# Redesigning a nanobody against bacterial 3-dehydroquinate dehydratase

The target was bacterial 3-dehydroquinate dehydratase, an enzyme of the shikimate pathway. The nanobody's site lay along a β-strand and the helices flanking it. All structures and outcomes described here were predicted by computer, and none was measured.

Target sequence: MAKVIVIHGPNLNMLGLREPEIYGINTLKEINERLLEEANRLGLDIETFQTNGEGEIIDLIQSARQSSDALILNPGAYSHYSLAIRDAVSAAGLPTIEVHLSNIYSRERFRRKSVIAGVCLGQITGFGIDSYILALHAVSRLLGQAPPR

Starting nanobody: EVQLVESGGRLVRTGGSLRLSCAASGFTFSTYSMGWFRQAPGKEREVVAAISGSIGFTWHADFVKGRFTISRDNAKNTVYLQMNSLKPEDTAVYYCAAGVQFYLGDSEEYYDYWGQGTQVTVSS

Predicted starting complex, target first:
């Protein structure tokens, strides 16, 4: 059973408490419950993490290298400037999908660039919770969890 | 029904060591992240250490500076806190908590289940 690590970066623990018109009304707990349900349907083993710290994200990525098959990463604002997280993703060598709840390309100019996306397999942005769900499906197909022909 | 039962809290001298245990039942232990919290009299409850369910990722608060070590034994459904080089400021009630995901913030709302606590007292 393939193992997928999901990392929720800074401020995602505040979902449902702030700016529901931008981020929706769902709590992080509800997002994780939906992720677990969908992973079970896809036959994936999933573990989710939340931290606000750049260094803790790096440590998690390093731990995932040794123990998992793919990474789904919402690095929050670190997407826009953290070369340290970029380097951690590159060095881990895991298939990685960067996700964002909001469409970062319709936001402020300083949010329209990701220094992490270039070392990921892809980026899914702007679909709320479904950014995570779609990423989980993409990982499933990548890892050969798709139905046989 | 879910239960978390802490044990091992007692009076120890400064510089001493103590191991806390938390026995868990009523849920699939290996899928839950576990945390140790503490609350000193007149202070807010604070996270001391946390350990993830599946990959065993650990985190420790800076104020324990490698003096404390969290660990788990999934076969015994038990999480531990090894406390070394104890100081009077470590005096508190220590709580075990369980949540579906790994949290490194100060928000207690992410932990679904809580023990009743065990008292640790460090004398001069």
């Amino acid at each position: 059973m393939a193992k997928v690590i999901v990392i929720h970066g800074p401020n995602l623990n505040m979902l449902g408490l702030r700016e529901p018109e931008i981020y929706g009304i769902n709590t992080l707990k509800e997002i994780n419950e939906r992720l677990l349900e969908e992973a079970n349907r896809l036959g994936l083993d999933i573990e989710t993490f939340q931290t606000n710290g750049e260094g803790e994200i790096i440590d998690l990525i390093q731990s995932a290298r040794q123990s998992s098959d793919a990474l789904i990463l919402n690095p929050g604002a670190y997407s826009h400037y953290s070369l340290a997280i970029r380097d951690a993703v590159s060095a881990a060598g895991l298939p990685t999908i960067e996700v964002h709840l909001s469409n970062i390309y319709s936001r402020e100019r300083f949010r329209r660039k990701s220094v992490i996306a270039g070392v990921c397999l892809g980026q899914i942005t702007g679909f709320g919770i479904d950014s995570y769900i779609l990423a989980l499906h993409a990982v499933s197909r990548l890892l050969g969890q798709a139905p046989p022909r | 029904e879910v239960q978390l039962v802490e044990s091992g809290g007692r009076l120890v001298r400064t510089g001493g060591s103590l191991r806390l245990s938390c026995a868990a039942s009523g849920f699939t232990f290996s899928t839950y992240s576990m945390g140790w919290f503490r609350q000193a009299p007149g202070k807010e409850r604070e996270v001391v250490a946390a350990i993830s369910g599946s990959i065993g990722f650990t985190w420790h608060a800076d104020f324990v500076k490698g003096r404390f070590t969290i660990s788990r034994d999934n076969a015994k459904n038990t999480v531990y806190l090894q406390m070394n080089s104890l100081k009077p400021e470590d005096t508190a009630v220590y709580y075990c908590a369980a949540g579906v995901q790994f949290y490194l913030g100060d928000s207690e709302e992410y932990y679904d289940y809580w023990g009743q606590g065990t008292q640790v007292t460090v004398s001069s």

Residues are numbered sequentially along each chain, without an antibody numbering scheme. At the start, the binder's CDR2 loop gathered around target Glu47 and Phe49, while its CDR3 loop paired backbone to backbone with target Thr48 and Gln50. Each trial modified the best design so far, the working design, and was compared with it.

## 1. Positions 101, 103 and 112

Changing glutamine 101 to valine, tyrosine 103 to histidine and aspartate 112 to tyrosine reduced predicted binding. The binder's His103 gained a hydrogen bond to target Gln50, but position 101 lost its hydrogen bond to target Asn32, and position 112 its salt bridge to target Lys29. Those losses may have outweighed the gain, though no single change could be blamed. The starting nanobody remained the working design.

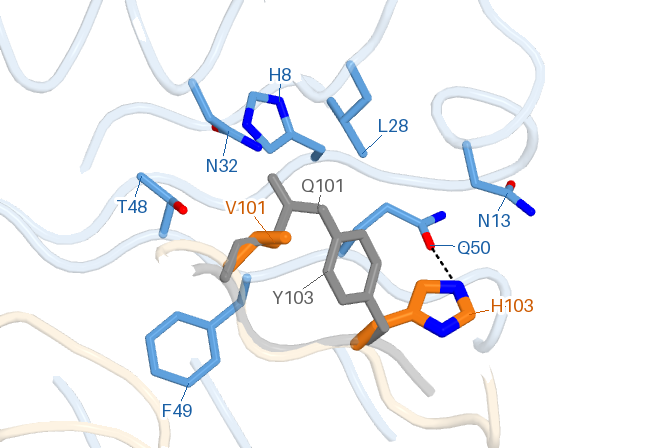
Glutamine 101 to valine and tyrosine 103 to histidine near target Asn32 and Gln50, with old side chains gray, new ones orange and target residues blue. In every panel, a dashed line is a polar contact in that particular model; a bond that most other predictions lack is treated as absent in the text.

## 2. Position 54

With serine 54 to valine, predicted binding was essentially unchanged. Valine replaced the hydrogen bond to target Lys3 with a packing contact and kept the backbone bond to target Glu47, suggesting that the hydroxyl was dispensable. Serine stayed.

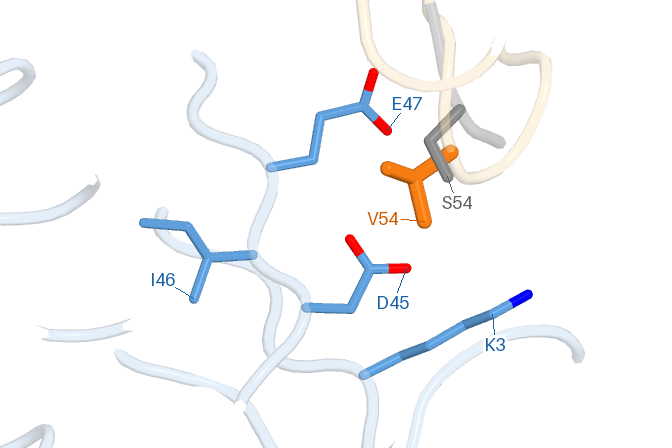
Serine 54 to valine beside target Lys3 and Glu47.

## 3. Position 52

Serine 52 to valine ranked far worse and was discarded. The serine had hydrogen-bonded to target Glu47 and rested against Phe49. The variant could not be placed reliably on the target, so any explanation is tentative: a lost hydroxyl, or too little room for a branched side chain.

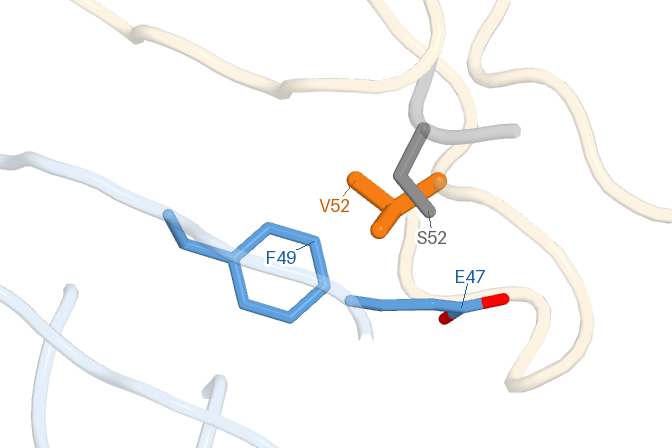
Serine 52 to valine with target Glu47 and Phe49.

## 4. Position 104

Leucine 104 to phenylalanine was predicted to boost binding. The ring kept leucine's contacts with target Thr51 and Glu56 and also reached Leu60. This added hydrophobic contact apparently outweighed losing the backbone bond to target Gln50 and a hydrogen bond between binder Trp59 and target Glu56. Phe104 entered the working design.

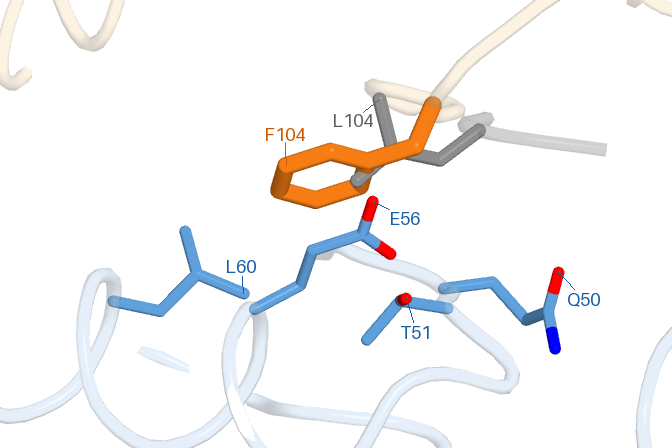
Leucine 104 to phenylalanine among target Thr51, Glu56 and Leu60.

## 5. Position 54

For serine 54 to glutamate, the predicted effect was negative. Glutamate formed a salt bridge with target Lys3, but it also brought its charge close to target Asp45 and lost the backbone bond to Glu47. The tolerated valine had neither problem, so repulsion or the missing bond probably cost more than the salt bridge returned. Serine was retained.

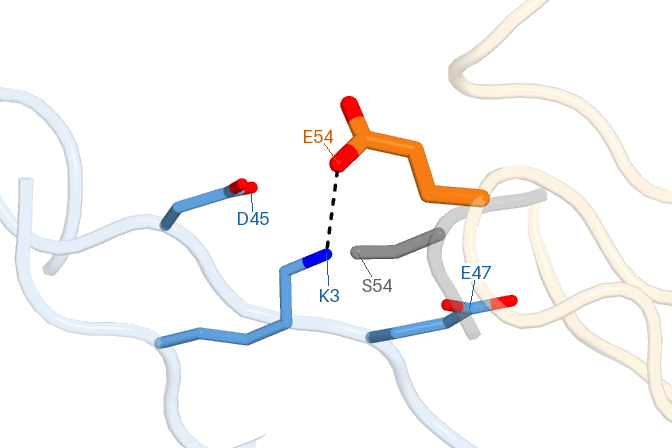
Serine 54 to glutamate near target Lys3, Asp45 and Glu47.

## 6. Positions 53, 54 and 102

Together, glycine 53 to proline, serine 54 to threonine and phenylalanine 102 to valine ranked worse, and none was kept. The binder's Val102 preserved the strand pairing, and Thr54 bonded to target Lys3 and Glu47. However, Glu47 lost its hydrogen bonds to binder residues 52, 53 and 55. Proline, which lacks an amide hydrogen and restricts the backbone, was a plausible cause but was never tested alone.

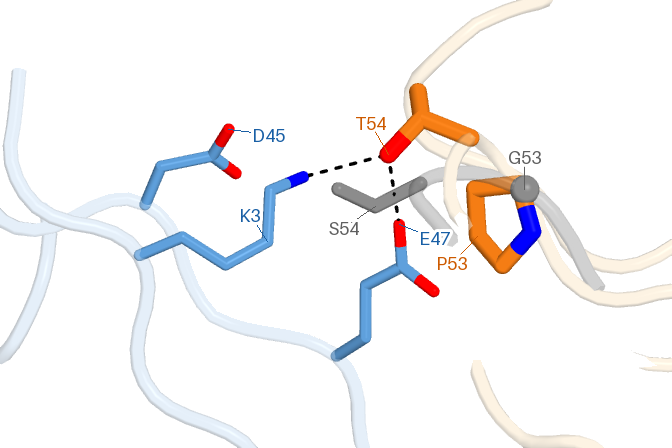
Serine 54 to threonine and glycine 53 to proline beside target Lys3 and Glu47.

## 7. Position 55

Isoleucine 55 to lysine was predicted to diminish binding sharply. Isoleucine had nestled against target Ile5, Phe49 and Ser67, whereas the variant gave no trustworthy bound arrangement. A charge was probably ill suited to this largely nonpolar patch, and isoleucine stayed.

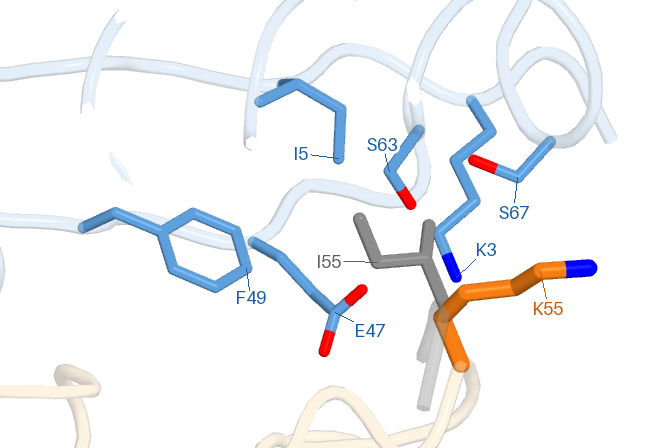
Isoleucine 55 to lysine with target Ile5, Phe49 and Ser67.

## 8. Position 101

Changing glutamine 101 to methionine gave what was expected to be a stronger binder. Glutamine had hydrogen-bonded to target His8, Asn32 and Thr48; methionine instead lay across Leu28, Asn32, Thr48, Phe49 and Gln50. A flexible nonpolar chain may have fitted between helix and strand at a lower cost in shedding water. Met101 was carried forward.

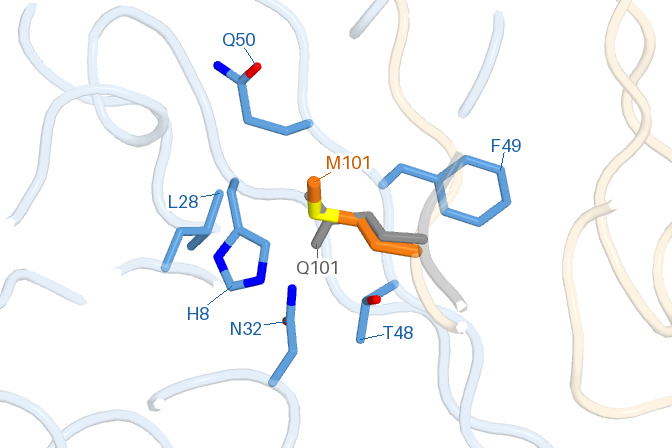
Glutamine 101 to methionine among target Leu28, Asn32, Thr48 and Phe49.

## 9. Position 52

Serine 52 to valine, now made in the updated working design, greatly reduced predicted binding and was dropped. Once more, no dependable complex emerged. This time the serine had touched target Phe49 without bonding to Glu47, so crowding seemed a likelier explanation for both results than loss of that bond.

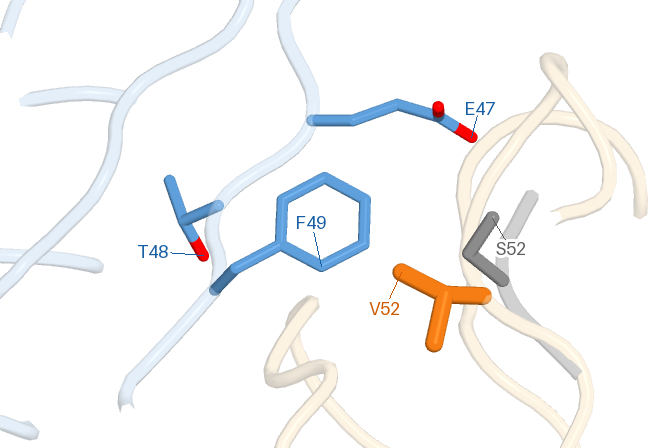
Serine 52 to valine, laid onto the earlier design's pose, near target Glu47, Thr48 and Phe49.

## 10. Position 110

The predicted effect of tyrosine 110 to phenylalanine was positive. Tyrosine had hydrogen-bonded to the backbone of target Asn13, while phenylalanine settled against Asn13, Leu28 and Lys29. Removing the hydroxyl presumably freed the ring to pack more broadly. Binder Ser52 also regained its bond to target Glu47, and Phe110 joined the working design.

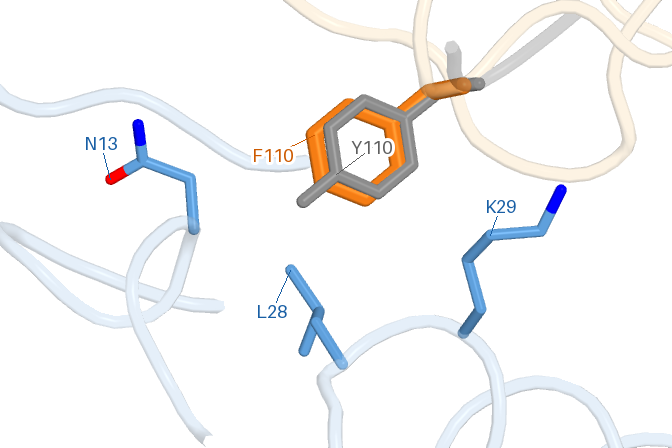
Tyrosine 110 to phenylalanine beside target Asn13, Leu28 and Lys29.

## 11. Position 101

Changing methionine 101 to glutamine ranked far worse. Hydrogen bonds to target Asn32 and Thr48 returned, but packing against Asn32 and Gln50 disappeared, and binder Phe110 lost contact with target Lys29. This supported a preference for nonpolar packing, although the contacts hardly explained the size of the drop. Methionine remained.

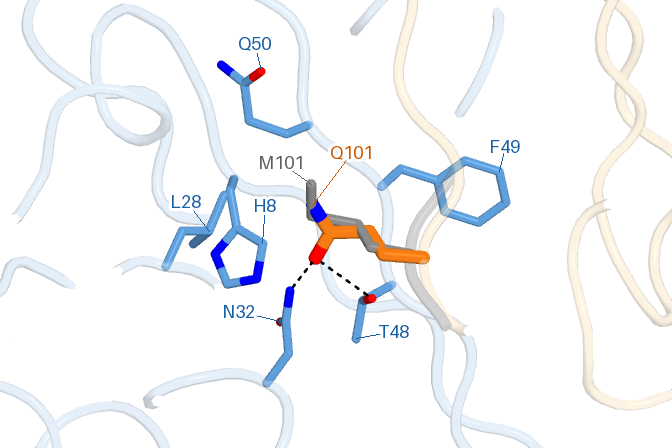
Methionine 101 to glutamine near target Asn32, Thr48 and Gln50.

## 12. Position 102

Phenylalanine 102 to methionine left predicted binding about the same and was not adopted. Both residues leaned on target Phe49 and paired with the backbone of Thr48 and Gln50. The main chain appeared to do much of the work here.

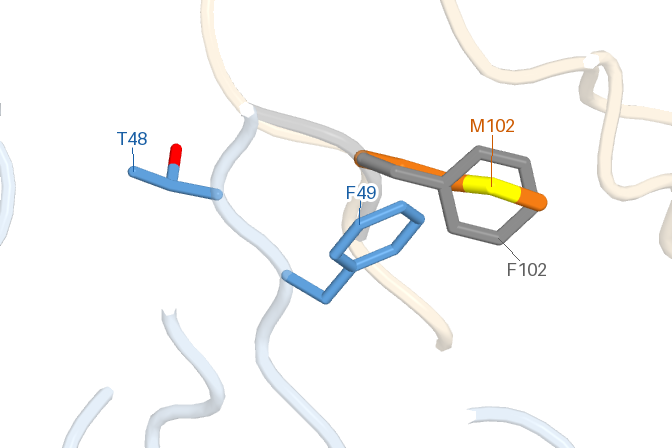
Phenylalanine 102 to methionine with target Thr48 and Phe49.

## 13. Positions 100, 102 and 103

With valine 100 to leucine, phenylalanine 102 to methionine and tyrosine 103 to isoleucine, predicted binding was improved. Where valine had only grazed the target, leucine packed against its Leu36 and made a backbone bond to its Thr48. Binder Met102 kept the strand pairing, while Ile103 gave up tyrosine's contacts with target Asn13 and scarcely reached Gln50. Since Met102 alone had been neutral, Leu100 was a plausible contributor, but its effect could not be separated from the others. All three changes were carried forward.

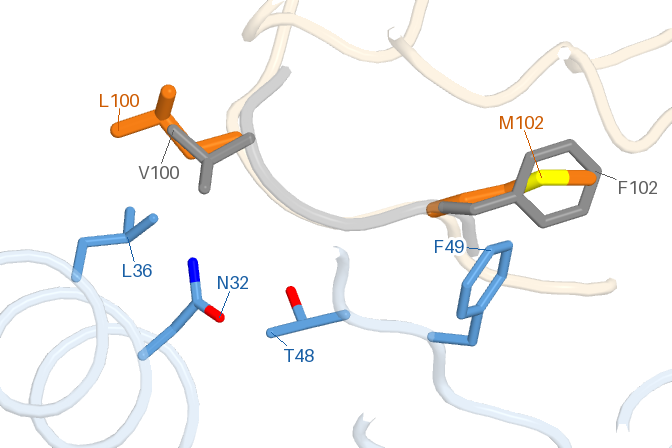
Phenylalanine 102 to methionine and valine 100 to leucine near target Leu36, Thr48 and Phe49.

## 14. Position 101

Methionine 101 to histidine was expected to make a weaker binder. Histidine hydrogen-bonded to target Thr48 and still touched Asn32, but no longer reached Leu28 or Phe49, and binder Leu100 came away from target Leu36. The rigid polar ring seemed unable to follow the surface as methionine did, and it was not kept.

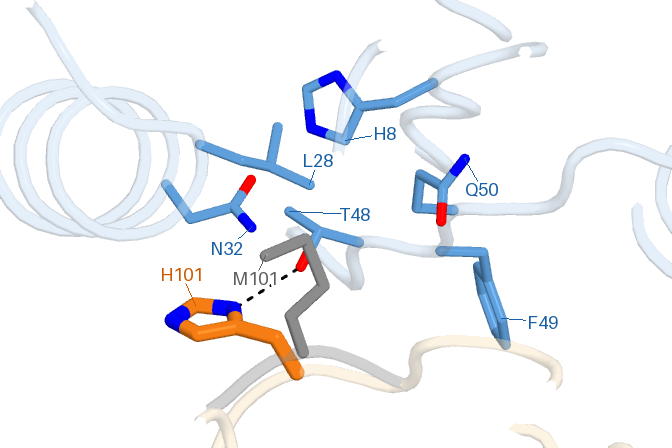
Methionine 101 to histidine among target Leu28, Asn32, Thr48 and Phe49.

## 15. Positions 100, 102 and 104

Combining leucine 100 to valine, methionine 102 to phenylalanine and phenylalanine 104 to leucine was predicted to diminish binding. Binder residue 100 lost its backbone bond to target Thr48, and residue 104 its packing against target Phe49 and Leu60, while residue 102 kept its contacts. This was consistent with larger side chains helping at 100 and 104, though their shares were unresolved. The working design stood.

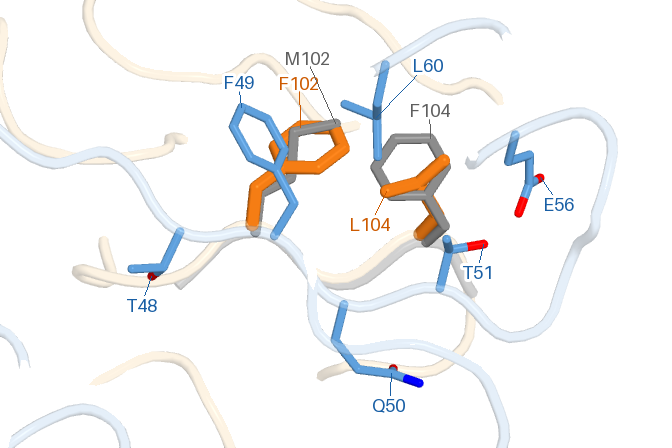
Phenylalanine 104 to leucine and methionine 102 to phenylalanine near target Phe49, Gln50 and Leu60.

## 16. Position 53

After changing glycine 53 to serine, predicted binding was effectively unchanged. Serine kept the backbone bond to target Glu47 and added one from its side chain, which perhaps only replaced bonds to water. Glycine was retained.

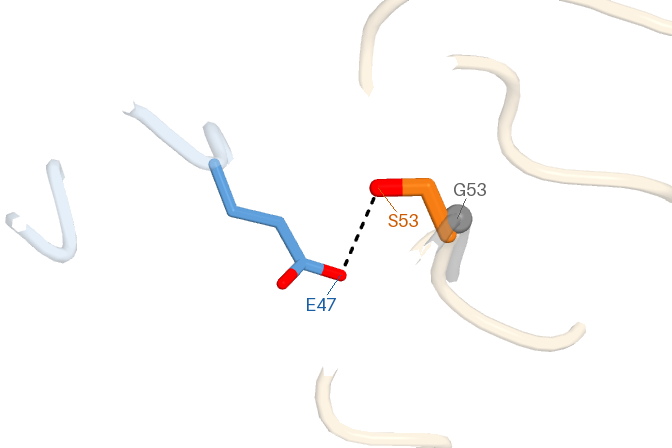
Glycine 53 to serine beside target Glu47.

## What this target wants from a binder

The best design came from trial 13 and ranked far better than the starting nanobody. It carried Leu100, Met101, Met102, Ile103, Phe104 and Phe110, all in CDR3.

Final nanobody: EVQLVESGGRLVRTGGSLRLSCAASGFTFSTYSMGWFRQAPGKEREVVAAISGSIGFTWHADFVKGRFTISRDNAKNTVYLQMNSLKPEDTAVYYCAAGLMMIFGDSEEFYDYWGQGTQVTVSS

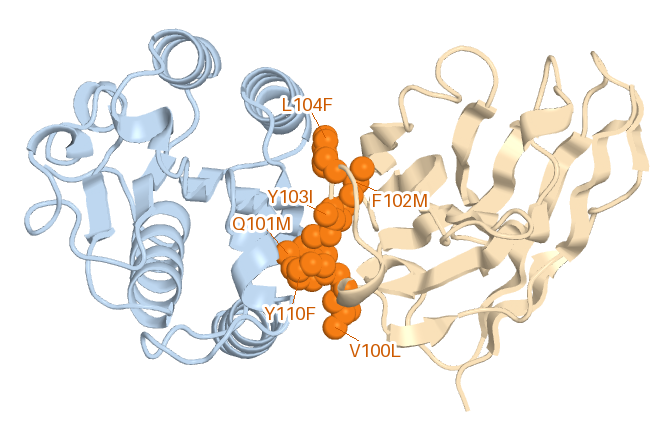
The whole final complex, with the target pale blue, the binder pale orange and side chains that differ from the start as orange spheres.

The predictions favored a binder that held the target strand from Glu47 to Gln50 through backbone hydrogen bonds and surrounded them with nonpolar packing. In CDR2, that meant a small serine at 52, glycine or serine at 53, an uncharged residue such as serine or valine at 54, and hydrophobic Ile55 against target Ile5 and Phe49. Binder Phe57 and Trp59 contacted the neighboring helix but were never varied.

In CDR3, the predictions favored flexible methionine at 101, phenylalanine at 104 reaching target Leu60, and phenylalanine at 110 against target Leu28 and Lys29. Position 102 accepted phenylalanine or methionine with its strand pairing intact. Binder Leu100 on target Leu36, and the salt bridge from binder Asp112 to target Lys29, looked worth keeping, though neither was tested alone.

The changes to avoid, by these predictions, were valine at 52, lysine at 55, glutamate at 54, polar replacements for Met101 and possibly proline at 53. On this surface, an added hydrogen bond or salt bridge was a less reliable guide to predicted binding than a nonpolar side chain that fitted well.